# Fitting a nanobody to the edge of a helix in TsaE

The target is TsaE, a bacterial protein of tRNA threonylcarbamoyladenosine biosynthesis. The site poses a mixed chemical problem: a helix ends in a glutamine and a pair of histidines, with hydrophobic side chains and acidic groups nearby. Histidine can both hydrogen bond and pack through its flat ring, so a binder has to balance polar pairing against nonpolar cover.

Target sequence: MKIENPEQMHEYGKALAQHHSILLLEGELGAGKTTLIKGFAEGLGIDPNLVQSPTYAYLNTYADKLLHIDMYRLKSFEELIEKGILNQISEFETIVIEWPKWIDQLDLDTYLHIKIHKLSAELREIELLN

Starting nanobody: QVQLQESGGGLVQAGGSLRLSCAASGRTDGLLSMAWFRQTPGKEREFVAAIAWSDGNMLYADSVKGRLTISRGNAKNTVSLQMNVLKPDDTAVYYCAALVQEGDRRRYYWGQGTQVTVSS

Structure prediction before any mutation:
């Protein structure tokens, strides 16, 4: 699926919230992951302006409803447990994970796994990996 | 609780067509979306298509776009999957799913699955 601008990426994220509760996201820096997540949050009734990258904090929560995790900097599954991330996953219905790792060990409910390809400065392509 | 009943699976030759149907019953007042997933042995369940109940918004996996069409059926709380130009790679168990808002929680409900086999 082609995405031509940030507004279309936002609307795609918003549409995903109608159909899915758990998203797994991959894509290079600047591919549009945060824009998609802002749309997803809006589709759940959450102010999209609350959404920000949790990179160093590993996770953010929004309105006690959406759990947003970035696994890029996690080095091991043990670190994920030590930081309390696994416990948080079990407590939330709606979850977005950037750079997912150890997926089989997370015991997730039904999820949609998405890769965002940056094709040019403005053009993106959505690939569904599951 | 919601119950889902699939029908329409079977054996078809490559290039052929099938129409799957799914009916939702029970506590459907919070129905958000109905969807089709599929699974081949040894692989994870794959998203195929979904339709939002409020506005009819549709999503498709790229692998099926243009060949498979999701739509609401004529009967209450039903969806159909029209499957055209079928390929051997479309062979799978097809599952109907419903995403339902129950108070503050969102729950998936699943059908038992229906086998689709596409022979060359």

All structures here are modeled, and every effect on binding is a prediction drawn from them rather than a measurement. Residues are numbered sequentially along each chain, not by an antibody scheme. Substitutions are always in the binder, and each variant is built on and compared with the current lead, initially the starting nanobody.

1. Is this binder improved by L32N/D55N/M58I/Q101E? It appears not; predicted binding worsens sharply, and the variant has no reliable placement on the target. In the lead, CDR2's D55 hydrogen bonds to target Q18, L32 only grazes that residue, and M58 and Q101 make no steady contact. Asparagine may be a poorer partner for the glutamine amide than charged aspartate, but any of the four changes could be responsible.

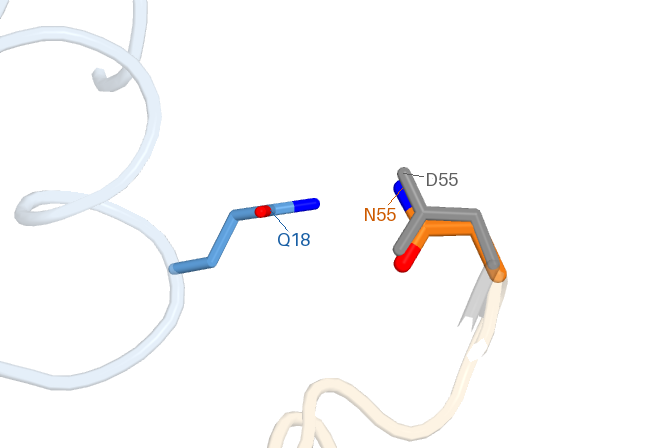
D55N near target Q18, with the variant laid onto the earlier pose; in close-ups the old side chain is gray, the new one orange and the target's residues blue. Dashes in these pictures mark polar contacts in a single prediction; the text goes by what most predictions agree on, which may be fewer bonds.

2. How would N57V/R105Y change the interaction with the target? It is predicted to weaken it greatly, leaving no dependable pose. The lead's N57, in CDR2, hydrogen bonds to target H19, while R105 in CDR3 forms a salt bridge with target E93. Valine's side chain cannot hydrogen bond and tyrosine has no positive charge, so either loss could matter.

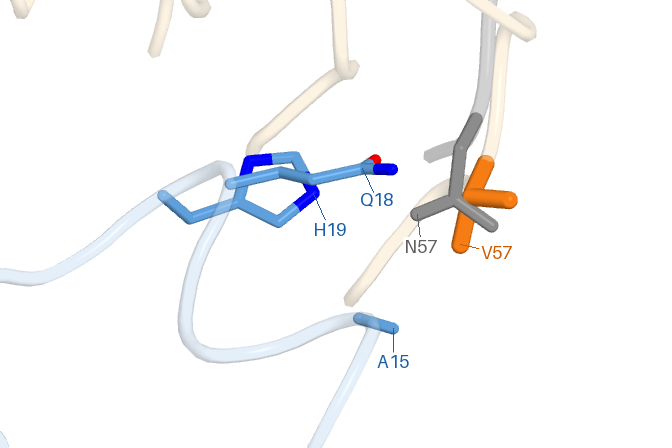
N57V with target A15, Q18 and H19.

3. Should we expect L32P/S33R/R106F/Y108F to keep, gain or lose binding? It is likely to lose a great deal, with no settled bound arrangement. In the lead, CDR1's S33 hydrogen bonds to target H19. From CDR3, R106 bonds to target S21 and the backbone of A17 and H20, and Y108 to the backbone of H19. Both phenylalanines give up hydrogen-bonding groups, while proline and arginine may distort or crowd CDR1.

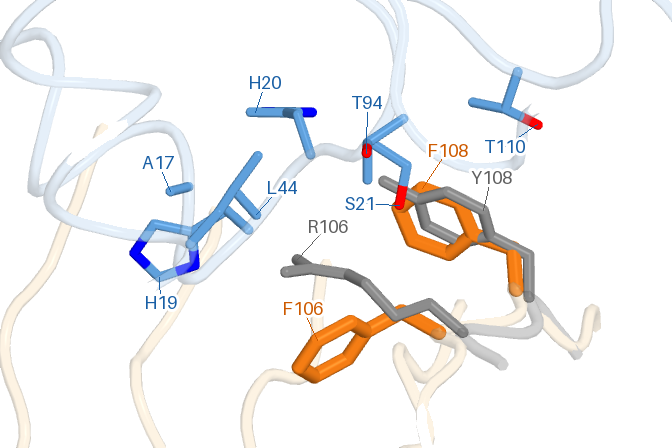
R106F and Y108F, laid onto the earlier pose, with target A17, H19, H20, S21, L44, T94 and T110.

4. Is S33T/A50S/I51D/S54N a gain-of-affinity combination? No, computed affinity falls steeply and the docking becomes uncertain. The lead's small S33 and A50 both sit against target H19, perhaps with little room to spare. In CDR2, I51 and S54 only brush target H19 and Q18, respectively. Position 51 usually faces into a nanobody's core, so a charge there might also unsettle the fold.

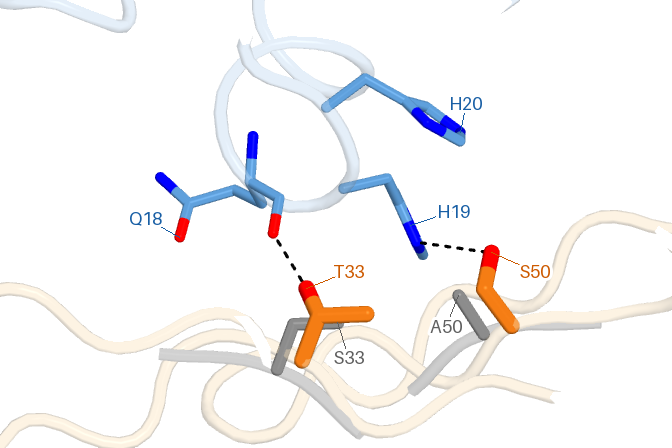
S33T and A50S with target Q18, H19 and H20.

5. Does S33R/D55E improve the binder? It appears not; modeled binding is far worse, and no convincing complex emerges. Both substitutions lengthen a side chain that already reaches its partner, binder S33 to target H19 and binder D55 to target Q18. Glutamate keeps the charge but may overshoot, and arginine is probably hard to fit where serine sat.

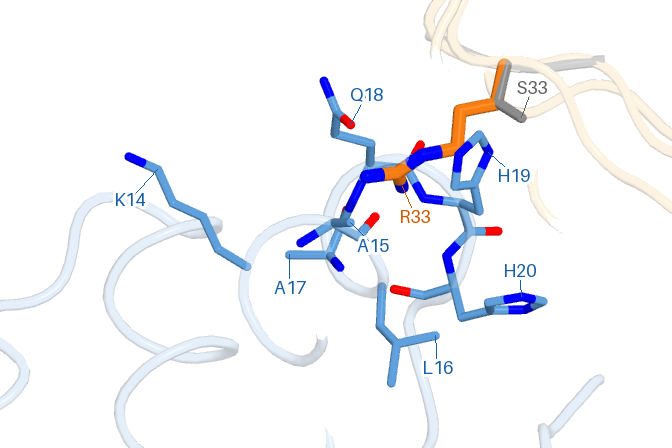
S33R, laid onto the earlier pose, with target residues K14 through H20.

6. What would S54A/D55N/E102R/Y108F do to the interaction? It is expected to weaken it severely, and the variant's position is unresolved. The substitutions alter the lead's D55, which bonds to target Q18, and remove the Y108 hydroxyl, which bonds to the backbone of target H19. Binder S54 hardly meets the target, and CDR3's E102 has no lasting contact. The contacts do not single out a cause.

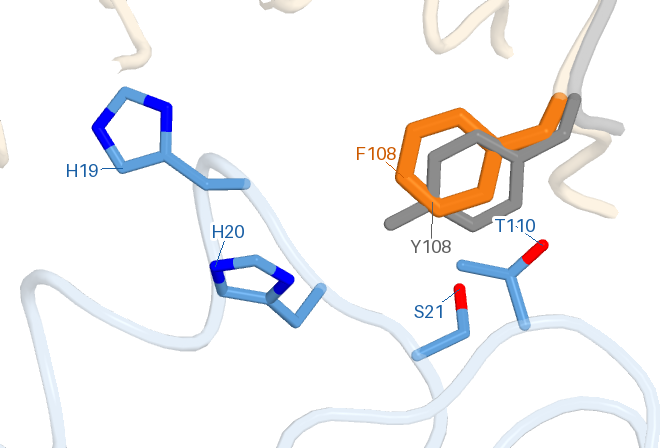
Y108F, laid onto the earlier pose, with target H19, H20, S21 and T110.

7. Will I51T/R105K keep, gain or lose binding? A large loss is likely, with no trustworthy pose. Lysine preserves the charge that the lead's R105 offers target E93, but lacks arginine's flat, multipronged guanidinium group. Binder I51 is only marginally in touch with target H19, so any harm from threonine might come through poorer internal packing.

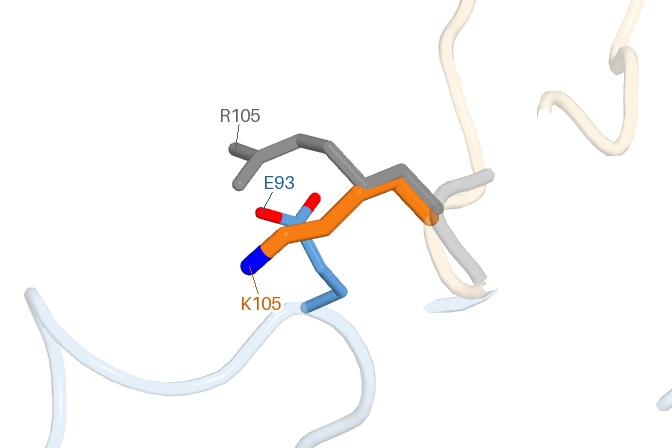
R105K with target E93.

8. Does A52Y/L59Q raise affinity? No, predicted affinity drops heavily, and the nanobody finds no clear seat. In the lead's CDR2, A52 rests against target Q18, and L59 against target L16 and H19. Tyrosine may be too large for the first spot, while glutamine brings a polar amide to a contact that leucine seems better suited to.

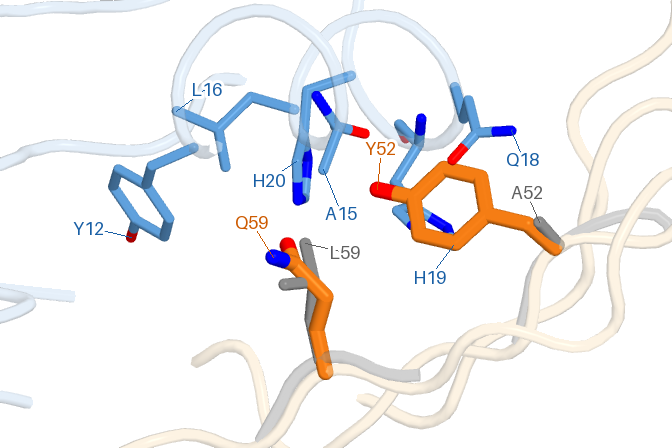
L59Q and A52Y, laid onto the earlier pose, with target Y12, A15, L16, Q18, H19 and H20.

9. Is the binder better with S33T/D55K? It appears not; computed binding deteriorates badly and the orientation is left in doubt. Threonine retains the hydroxyl that binder S33 presents to target H19, but adds a methyl group in what may be tight quarters. Lysine reverses the charge of binder D55 and cannot accept a hydrogen bond from target Q18.

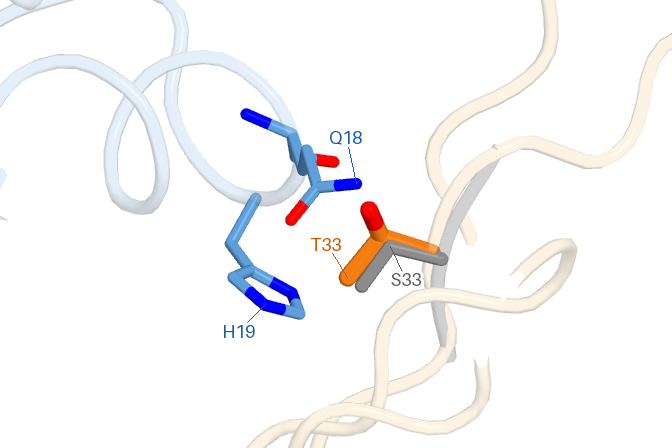
S33T, laid onto the earlier pose, with target Q18 and H19.

10. How would A50S/A52V/L99I/Y108R affect the interaction? It is predicted to become much weaker, without a credible pose. All four positions touch the target in the lead: A50 and CDR3's L99 lie against H19, A52 against Q18, and Y108 against T110 while bonding to the H19 backbone. Branching at 52 and 99, extra polarity at 50 or losing the ring at 108 could each spoil the fit.

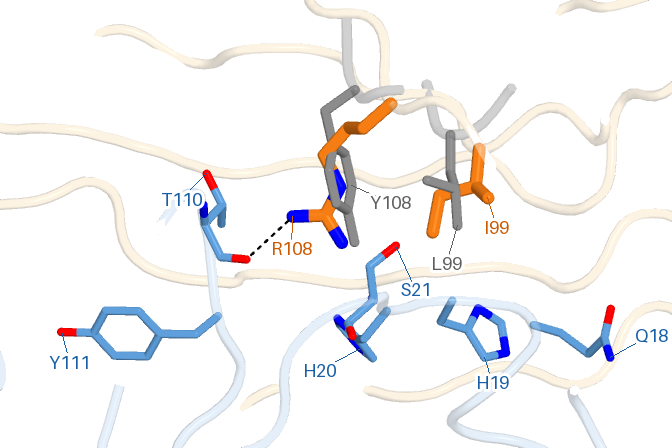
Y108R and L99I with target Q18, H19, H20, S21, T110 and Y111.

11. Is N57Y/Y108H expected to keep, gain or lose binding? It is likely to lose much of it, and its placement cannot be pinned down. The lead's N57 and Y108 both hydrogen bond to target H19. Tyrosine at 57 moves the polar group much farther out, and histidine at 108 is shorter and more polar than the ring it replaces. Either may be a poor geometric match.

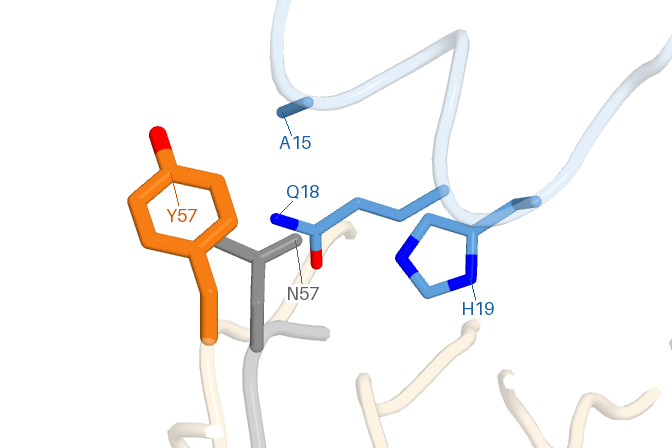
N57Y with target A15, Q18 and H19.

12. Is N57W/L99F a gain-of-affinity pair? Yes, predicted affinity improves, and this variant becomes the current lead. Where binder N57 hydrogen bonded to target H19, W57 spreads across target Y12, A15, L16 and H19. Binder L99 met only H19, whereas F99 lies against target Q18, H19, H20 and S21. Broader cover plausibly outweighs the lost bond, though neither ring can be credited alone. Tyrosine at 57 fared poorly with a different partner, so aromatic character is no guarantee.

Neighboring contacts shift too. Binder S33 and D62 gain hydrogen bonds to the backbone of target Q18 and L128, respectively. Binder L59 trades target H19 for L128, which binder F47 releases, and binder D55 loses its bond to target Q18.

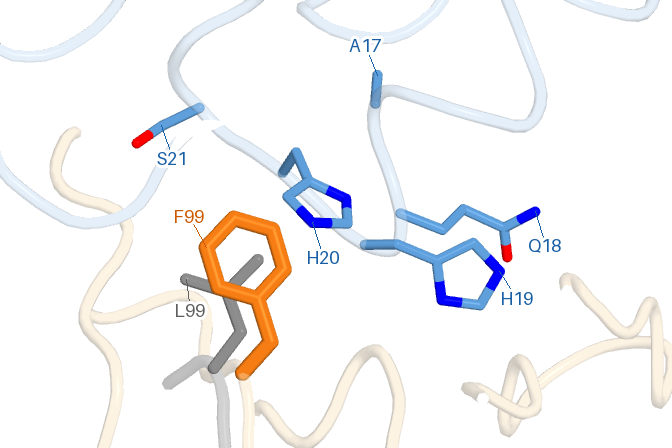
L99F with target A17, Q18, H19, H20 and S21.

13. Is this binder improved by W53Q/S54A/E102R/Y108F? It appears so; predicted binding is far stronger, and this becomes the current lead with N57W/L99F retained. Binder F108 gives up tyrosine's bond to the target H19 backbone, keeps its contact with T110 and now leans on H20. Binder A54 only skims target Q18, to which S54 had been hydrogen bonding in the previous lead. Positions 53 and 102 make no steady contact before or after. Elsewhere, the backbone of binder W57 gains a bond to target H19, and binder L59 returns to that histidine.

Closer nonpolar packing around the histidines may explain the gain, but no substitution is isolated. Three of these four also appear in variant 6, so the difference could lie in its D55N, in W53Q here, or in the rings now at 57 and 99.

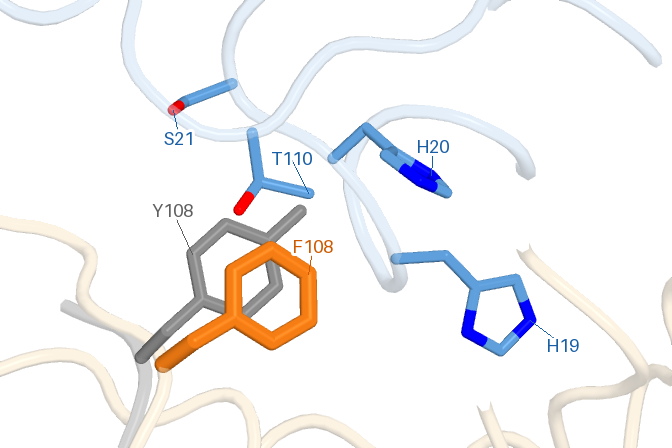
Y108F with target H19, H20, S21 and T110.

14. How would I51V/F108A change the interaction? It is predicted to weaken it drastically, with no well-defined complex remaining. Alanine removes the ring that the lead's F108 sets against target H20 and T110, probably leaving a gap. Binder I51 scarcely reaches target H19, but trimming it could contribute from within the fold.

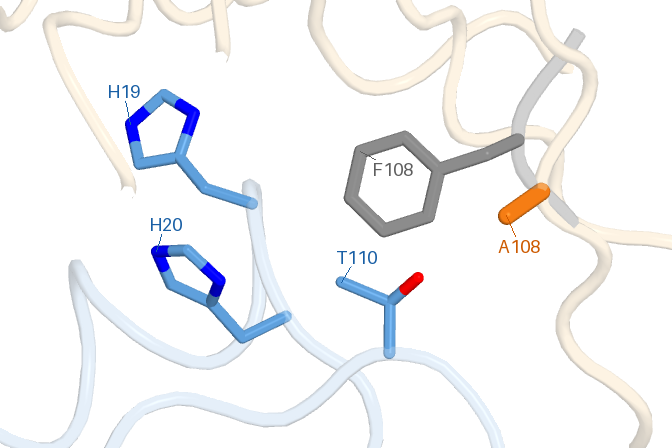
F108A with target H19, H20 and T110.

15. Should D55N/R106K keep, gain or lose binding? A major loss is likely, and the pose becomes unreliable. In the current lead, R106 hydrogen bonds to the backbone of target A17 and rests on target L44, a pairing that lysine may not reproduce. Binder D55 now makes only glancing contact with target Q18, yet every variant that replaces it fares badly, so it cannot be dismissed.

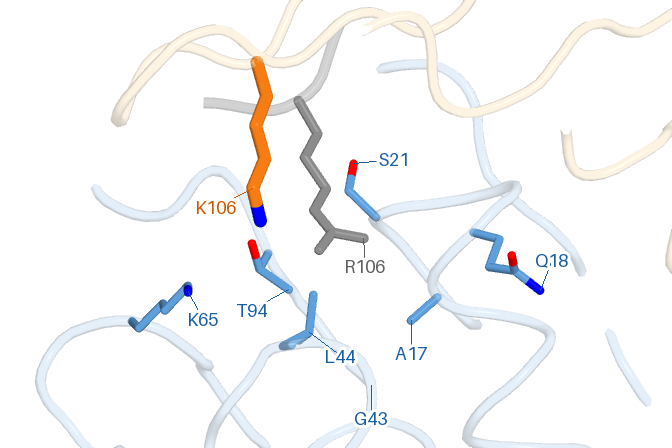
R106K, laid onto the earlier pose, with target A17, Q18, S21, G43, L44, K65 and T94.

16. Does S33D/F99P/R106V/F108L increase affinity? No, modeled affinity is far lower, and no firm binding arrangement is found. The variant removes the lead's F99 and F108 rings from around target H20, along with the R106 group that bonds to the target A17 backbone. It also puts a charge at binder S33, which hydrogen bonds to target H19 and the Q18 backbone. Any of these could be costly.

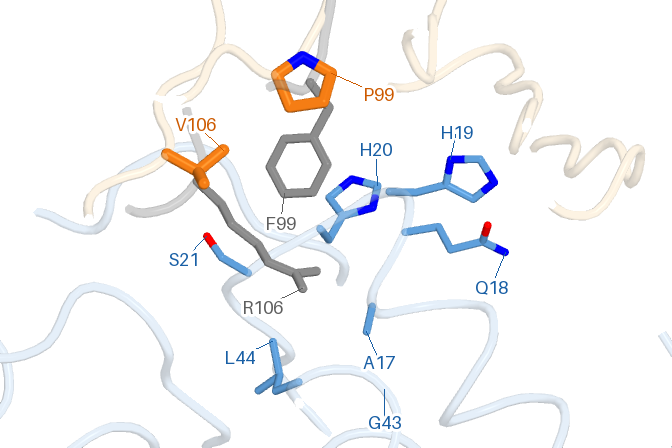
R106V and F99P, laid onto the earlier pose, with target A17, Q18, H19, H20, S21, G43 and L44.

The best design is variant 13, which carries W53Q/S54A/N57W/L99F/E102R/Y108F relative to the start. It is predicted to bind far better than the starting nanobody, and its interface is modeled with confidence.

Final sequence: QVQLQESGGGLVQAGGSLRLSCAASGRTDGLLSMAWFRQTPGKEREFVAAIAQADGWMLYADSVKGRLTISRGNAKNTVSLQMNVLKPDDTAVYYCAAFVQRGDRRRFYWGQGTQVTVSS

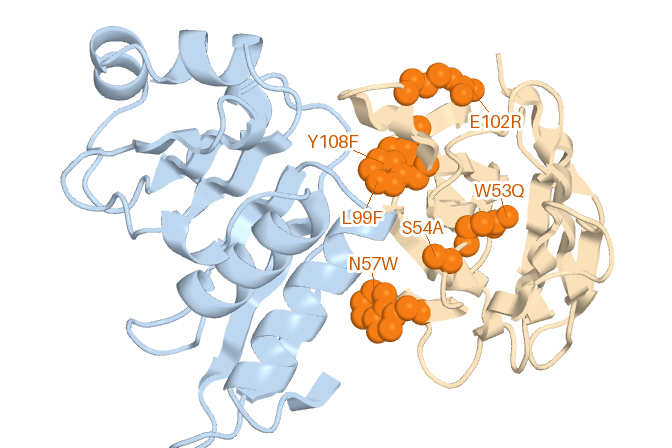
The whole final complex, with the target pale blue, the binder pale orange and the side chains that differ from the start as orange spheres.

So what does this target want? The predictions favor broad hydrophobic cover around its H19 and H20. On the binder, that means tryptophan at 57 and leucine at 59 along the helix face bearing target Y12 and L16, phenylalanine at 99 across target Q18 to S21, and phenylalanine at 108 against target H20 and T110. Framework residues F47 and F37 add packing on target H20 and T110, respectively.

They also favor keeping binder S33, A50 and A52 small beside target Q18 and H19, and retaining the polar anchors: R105 for target E93, R106 for the target A17 backbone and D62 for the target L128 backbone. Changes to avoid include crowding those small residues, stripping the ring from 99 or 108, replacing either arginine even with lysine, and disturbing binder I51 or D55. Because every variant combines substitutions, these preferences are inferences from combinations, and no single position's effect is established.